# Designing a minibinder for an arrestin-like protein

The target is an arrestin-like N-terminal domain-containing protein from the TACK group of archaea, and the sequence shown may be just one domain of it.

Target sequence: MSVFKKLKEKVTPPKARLTIELKKPFFILGDSVEGIVQVESQEEFDCTEIRCELECVEKMRRIRRVYDAALKREIEQQVWESAILFSTKHPLTGTMRIPEGFVQSFPFKIAIPLSAQPSFKSLDRIVVWSLKGVAAVEGRPDATSRTIEIQVTHPSQVPQPAVSTFTCKYCGTIYPESEVKCPNCGAPRTL

Starting binder, 63 residues: QGKINVYIFTYKDSNGEVSKLLVIEVKDEKGKTYYYLFWLIKDKDGKWRLFDVKTQKFVYREQ

Modelled complex:
């Protein structure tokens, strides 16, 4: 093994692909986020843990006065400032050896505290909930999934639909649930 | 039977700023469910704009 290959392994993660699969993109404060982390590896390595991370970050746009050396005066800048509002690292395994050609799925169920902040989006303030899968290793960067945004809602707003419609299976007419049969073709609704 | 449900979640921050999450739930005749999510956000002019959660872009009108 060359010195260059050993050095490259210290600065690169294992050749493993992690993905997160969810059945729905939104959840309610106080409930749980459920899904799976799928791990596919082209490399044999020692994994200290496979985990799923759930994180809530607040980003706020602020106006700051900063010195501009080129203009030799203070200017106003708009900057985005971040704060972590909630973070949990949910373990799915302990230490394990990952063989080359490994393919396995790890289900997770992570509680969302009722006291946490729901998702929010405006021009000046964003509250983002996200998930990330991690295969942790010693002495090199972890292998991670892409970060996935989810939406978290407040339970006092857990809903009846504002609008409910049906699609007729015979003619395709879209009609409100106040109709007991299709207004176009007369077909009854299926229960 | 196919069914479309539209949910609107209204959020207020501590400064009283309002935004809304629009969730369109489409259940096809095979029972498979699809979700389309949008934020309704006031722009700089005070007009409501749709922000598509999946694309992370504002929805533009073609006209």
């Amino acid at each position: 093994m060359s010195v260059f290959k050993k050095l490259k392994e210290k600065v690169t993660p294992p050749k493993a692909r992690l993905t997160i699969e969810l059945k729905k993109p939104f959840f309610i404060l106080g409930d749980s986020v459920e899904g799976i982390v799928q791990v596919e590896s082209q490399e044999e390595f020692d994994c200290t843990e496979i985990r799923c991370e759930l994180e809530c970050v607040e980003k706020m746009r602020r106006i700051r006065r900063v010195y501009d050396a080129a203009l030799k005066r203070e200017i106003e800048q708009q900057v985005w400032e971040s704060a972590i509002l909630f973070s949990t690292k949910h373990p799915l395994t302990g230490t394990m050896r990952i063989p080359e050609g490994f393919v396995q799925s790890f289900p997770f169920k992570i509680a969302i505290p009722l006291s946490a902040q729901p998702s929010f989006k405006s021009l000046d303030r964003i509250v983002v909930w996200s998930l990330k899968g991690v295969a942790a290793v010693e002495g090199r960067p972890d292998a991670t999934s892409r970060t996935i945004e989810i939406q978290v809602t407040h339970p006092s707003q857990v809903p009846q639909p504002a609008v409910s419609t049906f699609t007729c299976k015979y003619c395709g007419t879209i009609y409100p649930e106040s109709e007991v049969k299709c207004p176009n073709c007369g077909a009854p609704r299926t229960l | 039977q196919g069914k479309i449900n539209v949910y609107i979640f209204t959020y207020k921050d501590s400064n009283g700023e309002v935004s809304k999450l629009l969730v369109i739930e489409v259940k096809d005749e095979k029972g498979k469910t699809y979700y389309y999510l949008f934020w309704l956000i006031k722009d700089k002019d005070g007009k409501w704009r749709l922000f598509d959660v999946k694309t992370q872009k504002f929805v533009y009108r073609e006209q």

The site spans several stretches of the target. Its residues A162 to T167 pair backbone to backbone with the binder's first strand and the loop before it. The binder's side chains also meet the target around P25 and F26, P118 to L123, and E149 to P161.

All structures and outcomes here come from computation, and no affinity has been measured. Each variant is built on the best design so far and compared with it.

## Variant 1: F58Y

Q: Would ordering F58Y be expected to give me a better binder than I have now?

A: No, an equivalent one is predicted. Binder F58, in the fifth strand, has no steady target contact, and tyrosine only grazes target K121 and L123. The added hydroxyl seems to find little to do, and the starting design stays.

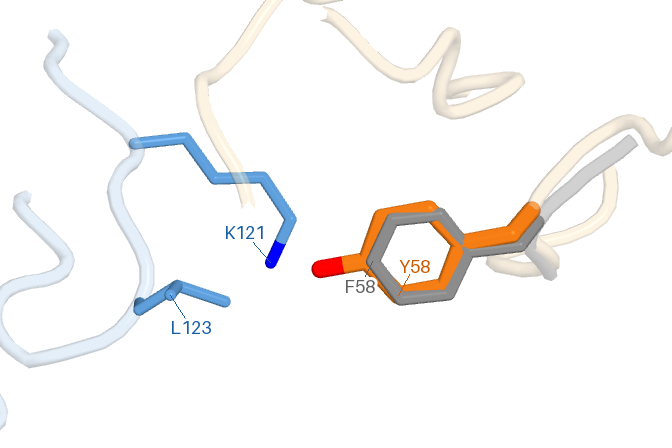
F58Y beside target K121 and L123, with the old side chain gray, the new one orange and target residues blue. Here and below, any dashes link polar atoms that lie close in one sampled model; some don't hold up in repeat predictions, and the text doesn't count them.

## Variant 2: I8E and L37V

Q: Are I8E and L37V likely to make the binder stickier toward the target?

A: Yes, it is predicted to be stickier. In the first strand, isoleucine rests against target A162, which glutamate only brushes. In the third, the smaller valine keeps leucine's contacts with target P25 and Q151. Elsewhere, binder F58 settles against target S122 and L123, and binder E17 is no longer close to the like-charged target D124. Those changes may help, but neither substitution can be credited alone. Both are carried forward.

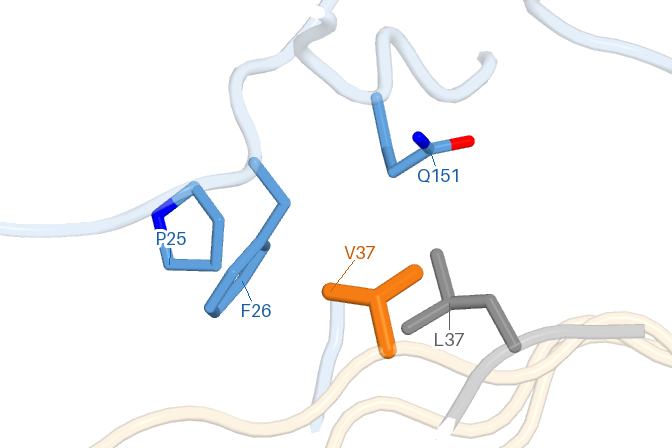
L37V with target P25, F26 and Q151.

## Variant 3: K44R

Q: How would you characterise the impact of K44R on the bound state?

A: The modelled bound state is stabilised. Lysine in this binder loop makes no lasting contact, whereas arginine lies against target L123. Its longer reach and flat guanidinium group probably suit that surface. Binder F58 gives up its contacts, but binder F9, Y11 and I41 gain contact with target F26, P118 and K121, respectively. K44R is kept.

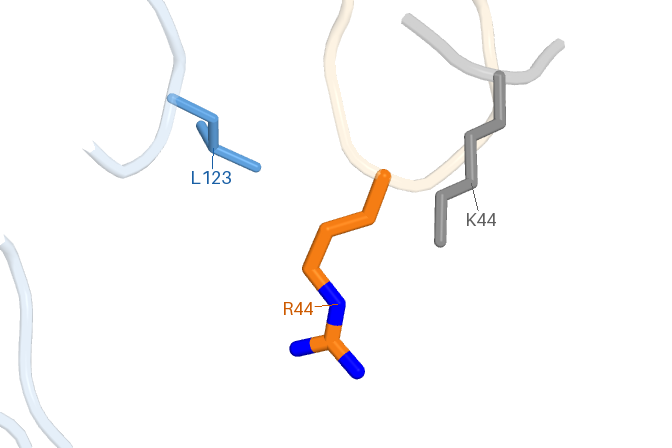
K44R near target L123, with the old binder laid onto the new pose.

## Variant 4: F9S, Y35F, I41M and Q56H

Q: Would ordering F9S, Y35F, I41M and Q56H together be expected to give me a better binder?

A: No, a worse one is predicted. Serine at binder position 9 hydrogen-bonds to the backbone of target Q157 but loses the ring's contacts with target F26 and T153. Binder F35 keeps the old contacts, M41 trades target K121 and S122 for L123, and H56 loses the hydrogen bond to target E149. The pose shifts, breaking the backbone pairing with target T165 and T167. That may be the main cost, though no one substitution can be blamed. The set is dropped.

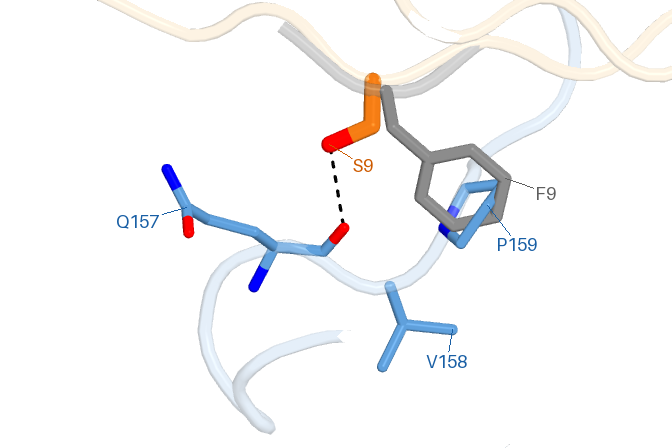
F9S with target Q157, V158 and P159, with the old binder laid onto the new pose.

## Variant 5: V23W and I41Y

Q: Are V23W and I41Y likely to make the binder stickier?

A: No, it is predicted to be far less sticky. Tryptophan in the second strand adds target P25 and P159 to valine's contact with F26, and tyrosine in the third adds target L123. However, binder F9 loses target F26, and binder Y11 loses target P118. The larger rings may displace neighbours that already fit well. Neither is kept.

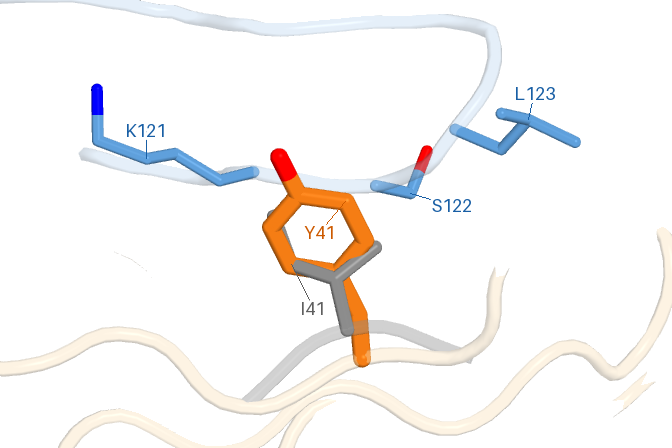
I41Y with target K121, S122 and L123.

## Variant 6: F58Y

Q: What impact does F58Y have on the bound state, now that the binder carries I8E, L37V and K44R?

A: The modelled bound state is strongly destabilised. Where phenylalanine has no steady contact, tyrosine now lies against target P25, while binder V53 and Q56 both lose target E149. Since the same substitution is neutral in variant 1, its effect appears to depend on the surrounding sequence. It is set aside.

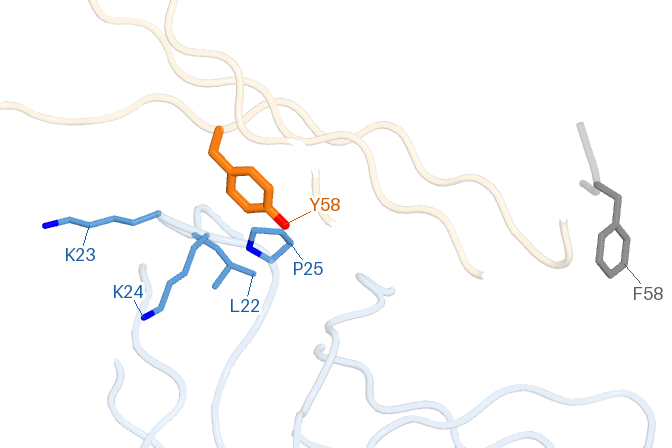
F58Y near target L22, K23, K24 and P25, with the old binder laid onto the new pose.

## Variant 7: N5R, L21Y, V37L and R44K

Q: Would ordering N5R, L21Y, V37L and R44K be expected to improve on my current binder?

A: No, a much worse binder is predicted. Binder Y21 gains a hydrogen bond to target T153, and L37 keeps valine's contacts. But binder R5 loses asparagine's hydrogen bond to target S164, K44 only skims target L123, and V6 loses its backbone bond to target V163. Weaker strand pairing and the reversal of K44R are both plausible causes. All four are discarded.

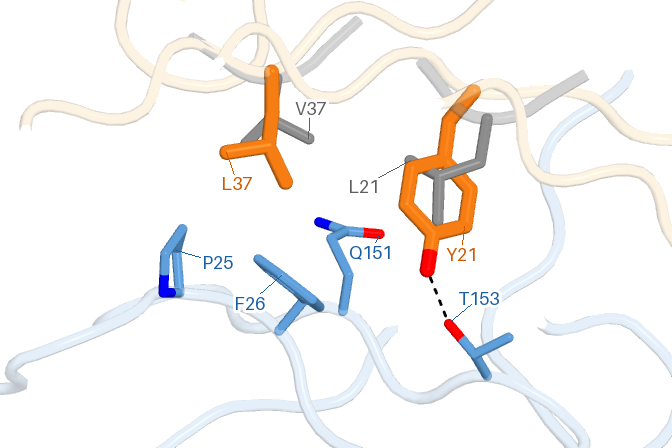
L21Y and V37L with target P25, F26, Q151 and T153.

## Variant 8: E8M

Q: Is E8M likely to make the binder stickier?

A: No, predicted binding is about unchanged. Glutamate hardly reaches target A162, and methionine has no steady contact at all. This side chain seems to contribute little directly to the interface, and E8 stays.

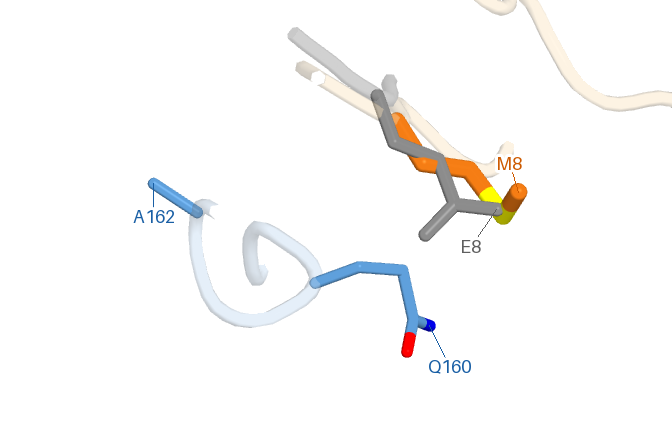
E8M near target Q160 and A162.

## Variant 9: G2K, I4V, F51H and Q56R

Q: How do G2K, I4V, F51H and Q56R affect the bound state?

A: They are predicted to destabilise it. Binder H51 adds a hydrogen bond to the backbone of target S122. Binder R56 forms a salt bridge with target E149, but also sits near the positive target K121. The pose shifts, and binder positions 2 and 4 lose their backbone bonds to target T167 and T165. The new polar contacts apparently cannot make up for the lost pairing, and the set is dropped.

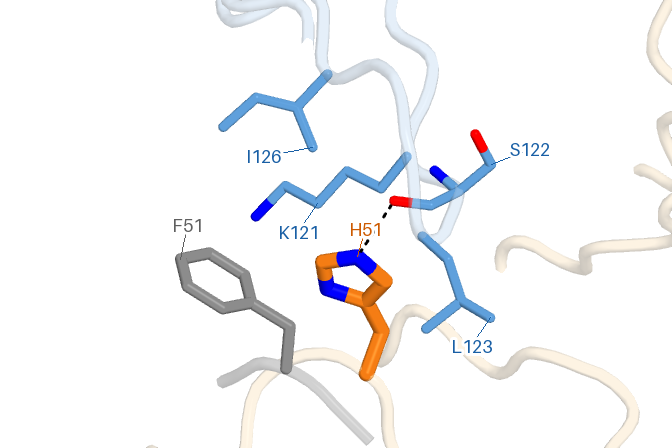
F51H with target K121, S122, L123 and I126.

## Variant 10: G2L

Q: Would ordering G2L be expected to give me a better binder?

A: No, a worse one is predicted. Leucine keeps glycine's backbone bond to target T167 and adds further contact there. Binder Q1 and E29 also gain contacts at the target's C-terminus, while binder V53 and Q56 lose target E149. These changes do not clearly explain the result, though glycine's flexibility may suit the entry to the strand. G2 stays.

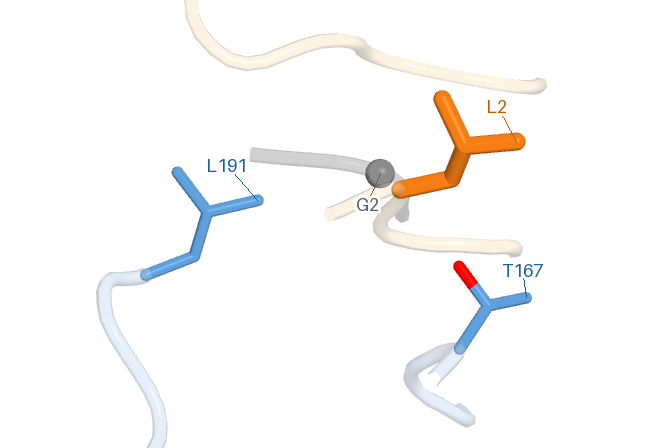
G2L with target T167 and L191.

## Variant 11: V37L

Q: Is V37L alone likely to make the binder stickier?

A: No, it is predicted to be less sticky. Both side chains lie against target P25 and Q151. With leucine, binder Y35 gains target F26 and binder V53 loses target E149. The contacts offer no clear explanation, but valine is favoured in this background and stays.

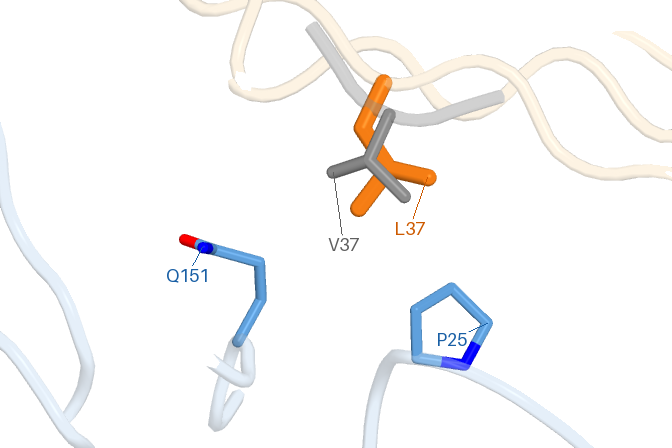
V37L with target P25 and Q151.

## Variant 12: K3L and T10Q

Q: How would you characterise the impact of K3L and T10Q on the bound state?

A: The modelled bound state is greatly destabilised. Lysine's long chain rests on target F166, a contact leucine does not keep. At binder position 10, the backbone bond to target Q157 disappears. The pose shifts, and hydrogen bonds to target S164, T165 and T167 go too. Lysine and threonine may both help align the first strand, but their effects cannot be separated here. Both substitutions are dropped.

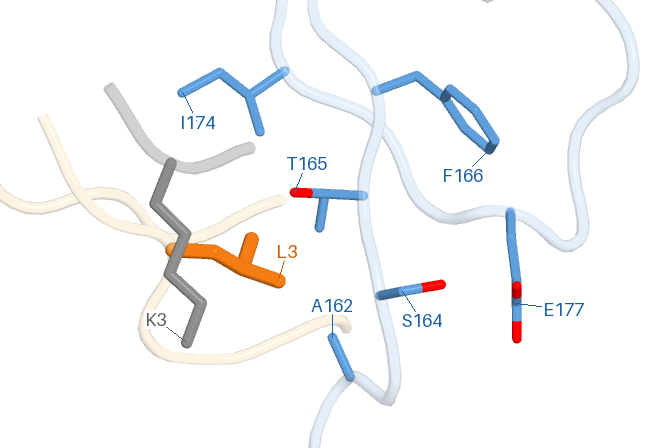
K3L near target A162, S164, T165, F166, I174 and E177.

## Variant 13: Y11M, S14P, V37L and F58Y

Q: Would ordering Y11M, S14P, V37L and F58Y be expected to give me a better binder?

A: Yes, a better one is predicted. Methionine in the first strand keeps tyrosine's contact with target F120 and exchanges P118 for T153 and H154. Next to it, binder K12 gains a backbone hydrogen bond to target H154. Binder P14, in a loop, grazes target Q117 and R125, L37 keeps valine's contacts, and Y58 brushes target L123.

A closer fit around binder position 11 may explain the gain, though no substitution is isolated. The gain comes despite lost contacts with target E149, and despite V37L and F58Y each faring worse alone in this background. All four are carried forward.

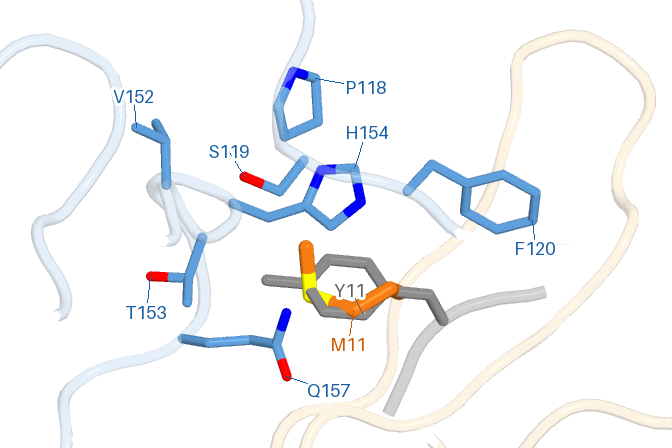
Y11M with target P118, F120, T153, H154 and their neighbours.

## Variant 14: M11R

Q: Is M11R likely to make the binder stickier?

A: No, it is predicted to be much less sticky. Arginine keeps target F120 but trades T153 and H154 for P118. Binder K12 loses its bond to target H154, and binder E17 again sits near the negative target D124. A charged group probably suits this partly hydrophobic patch less well than methionine or tyrosine does. M11 stays.

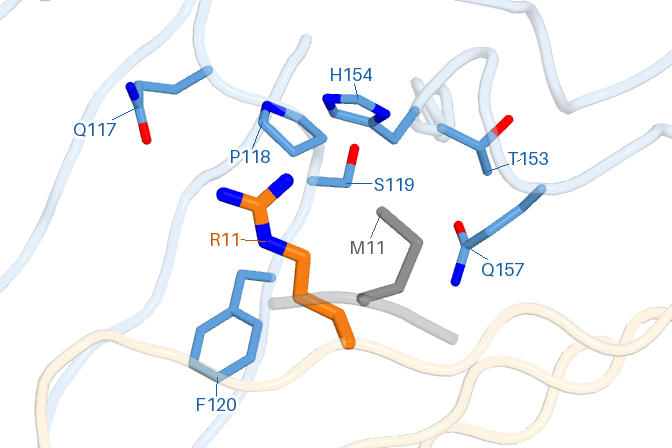
M11R with target P118, F120, T153, H154 and their neighbours.

## Variant 15: I4V

Q: What impact does I4V have on the bound state?

A: The modelled bound state is essentially unaltered. Valine keeps isoleucine's backbone bond to target T165. Both are beta-branched and suit a strand, which may be all this position needs. I4 is retained.

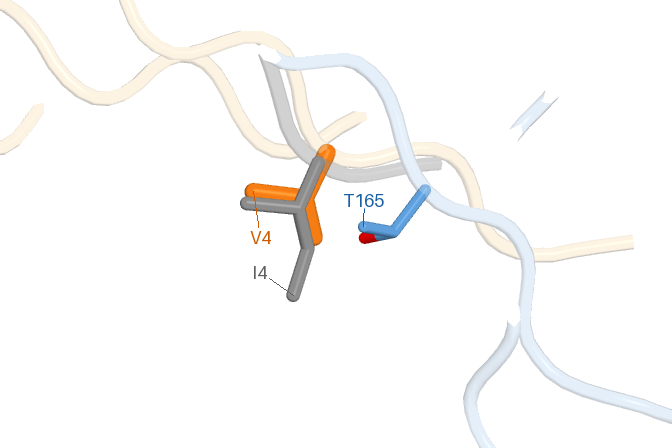
I4V beside target T165.

## The best design

Variant 13 is the best overall, with a confidently modelled interface and far better predicted binding than the start. It carries I8E, Y11M, S14P, K44R and F58Y, with position 37 back at leucine.

Final sequence: QGKINVYEFTMKDPNGEVSKLLVIEVKDEKGKTYYYLFWLIKDRDGKWRLFDVKTQKYVYREQ

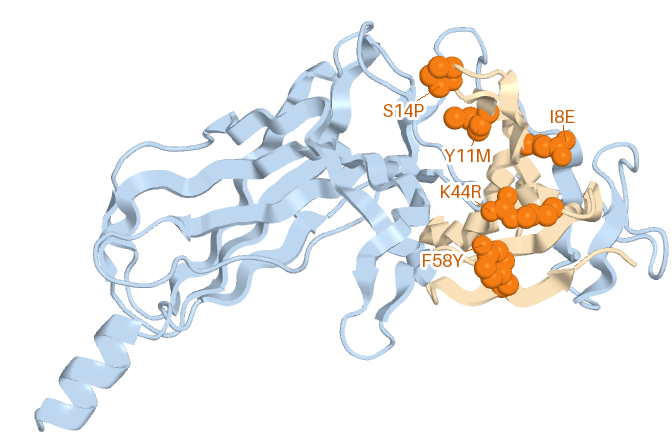
The final complex, with the target pale blue, the binder pale orange and side chains that differ from the start as orange spheres.

## What this target wants from a binder

The predictions favour an intact strand pairing, with binder G2, I4 and V6 bonded to the backbone of target T167, T165, V163 and A162. Every variant that breaks part of it fares worse. Binder K3 and N5 support it through target F166 and S164. Glycine is preferred at binder position 2, while isoleucine or valine serves at 4.

Nonpolar and aromatic side chains carry much of the remaining interface. Binder F9, V23 and Y35 meet target F26, and binder W39, I41 and F51 meet target K121. Binder position 11 favours an uncharged residue against target F120, with methionine also reaching T153 and H154. Position 44 favours arginine, which in the final model lies on target L123 and forms a salt bridge with target D124. Binder position 8 tolerates glutamate or methionine, and the choices at 37 and 58 depend on context.

The predictions argue against arginine at binder position 11, large rings at 23 and 41 together, and extra contacts gained at the expense of the strand pairing.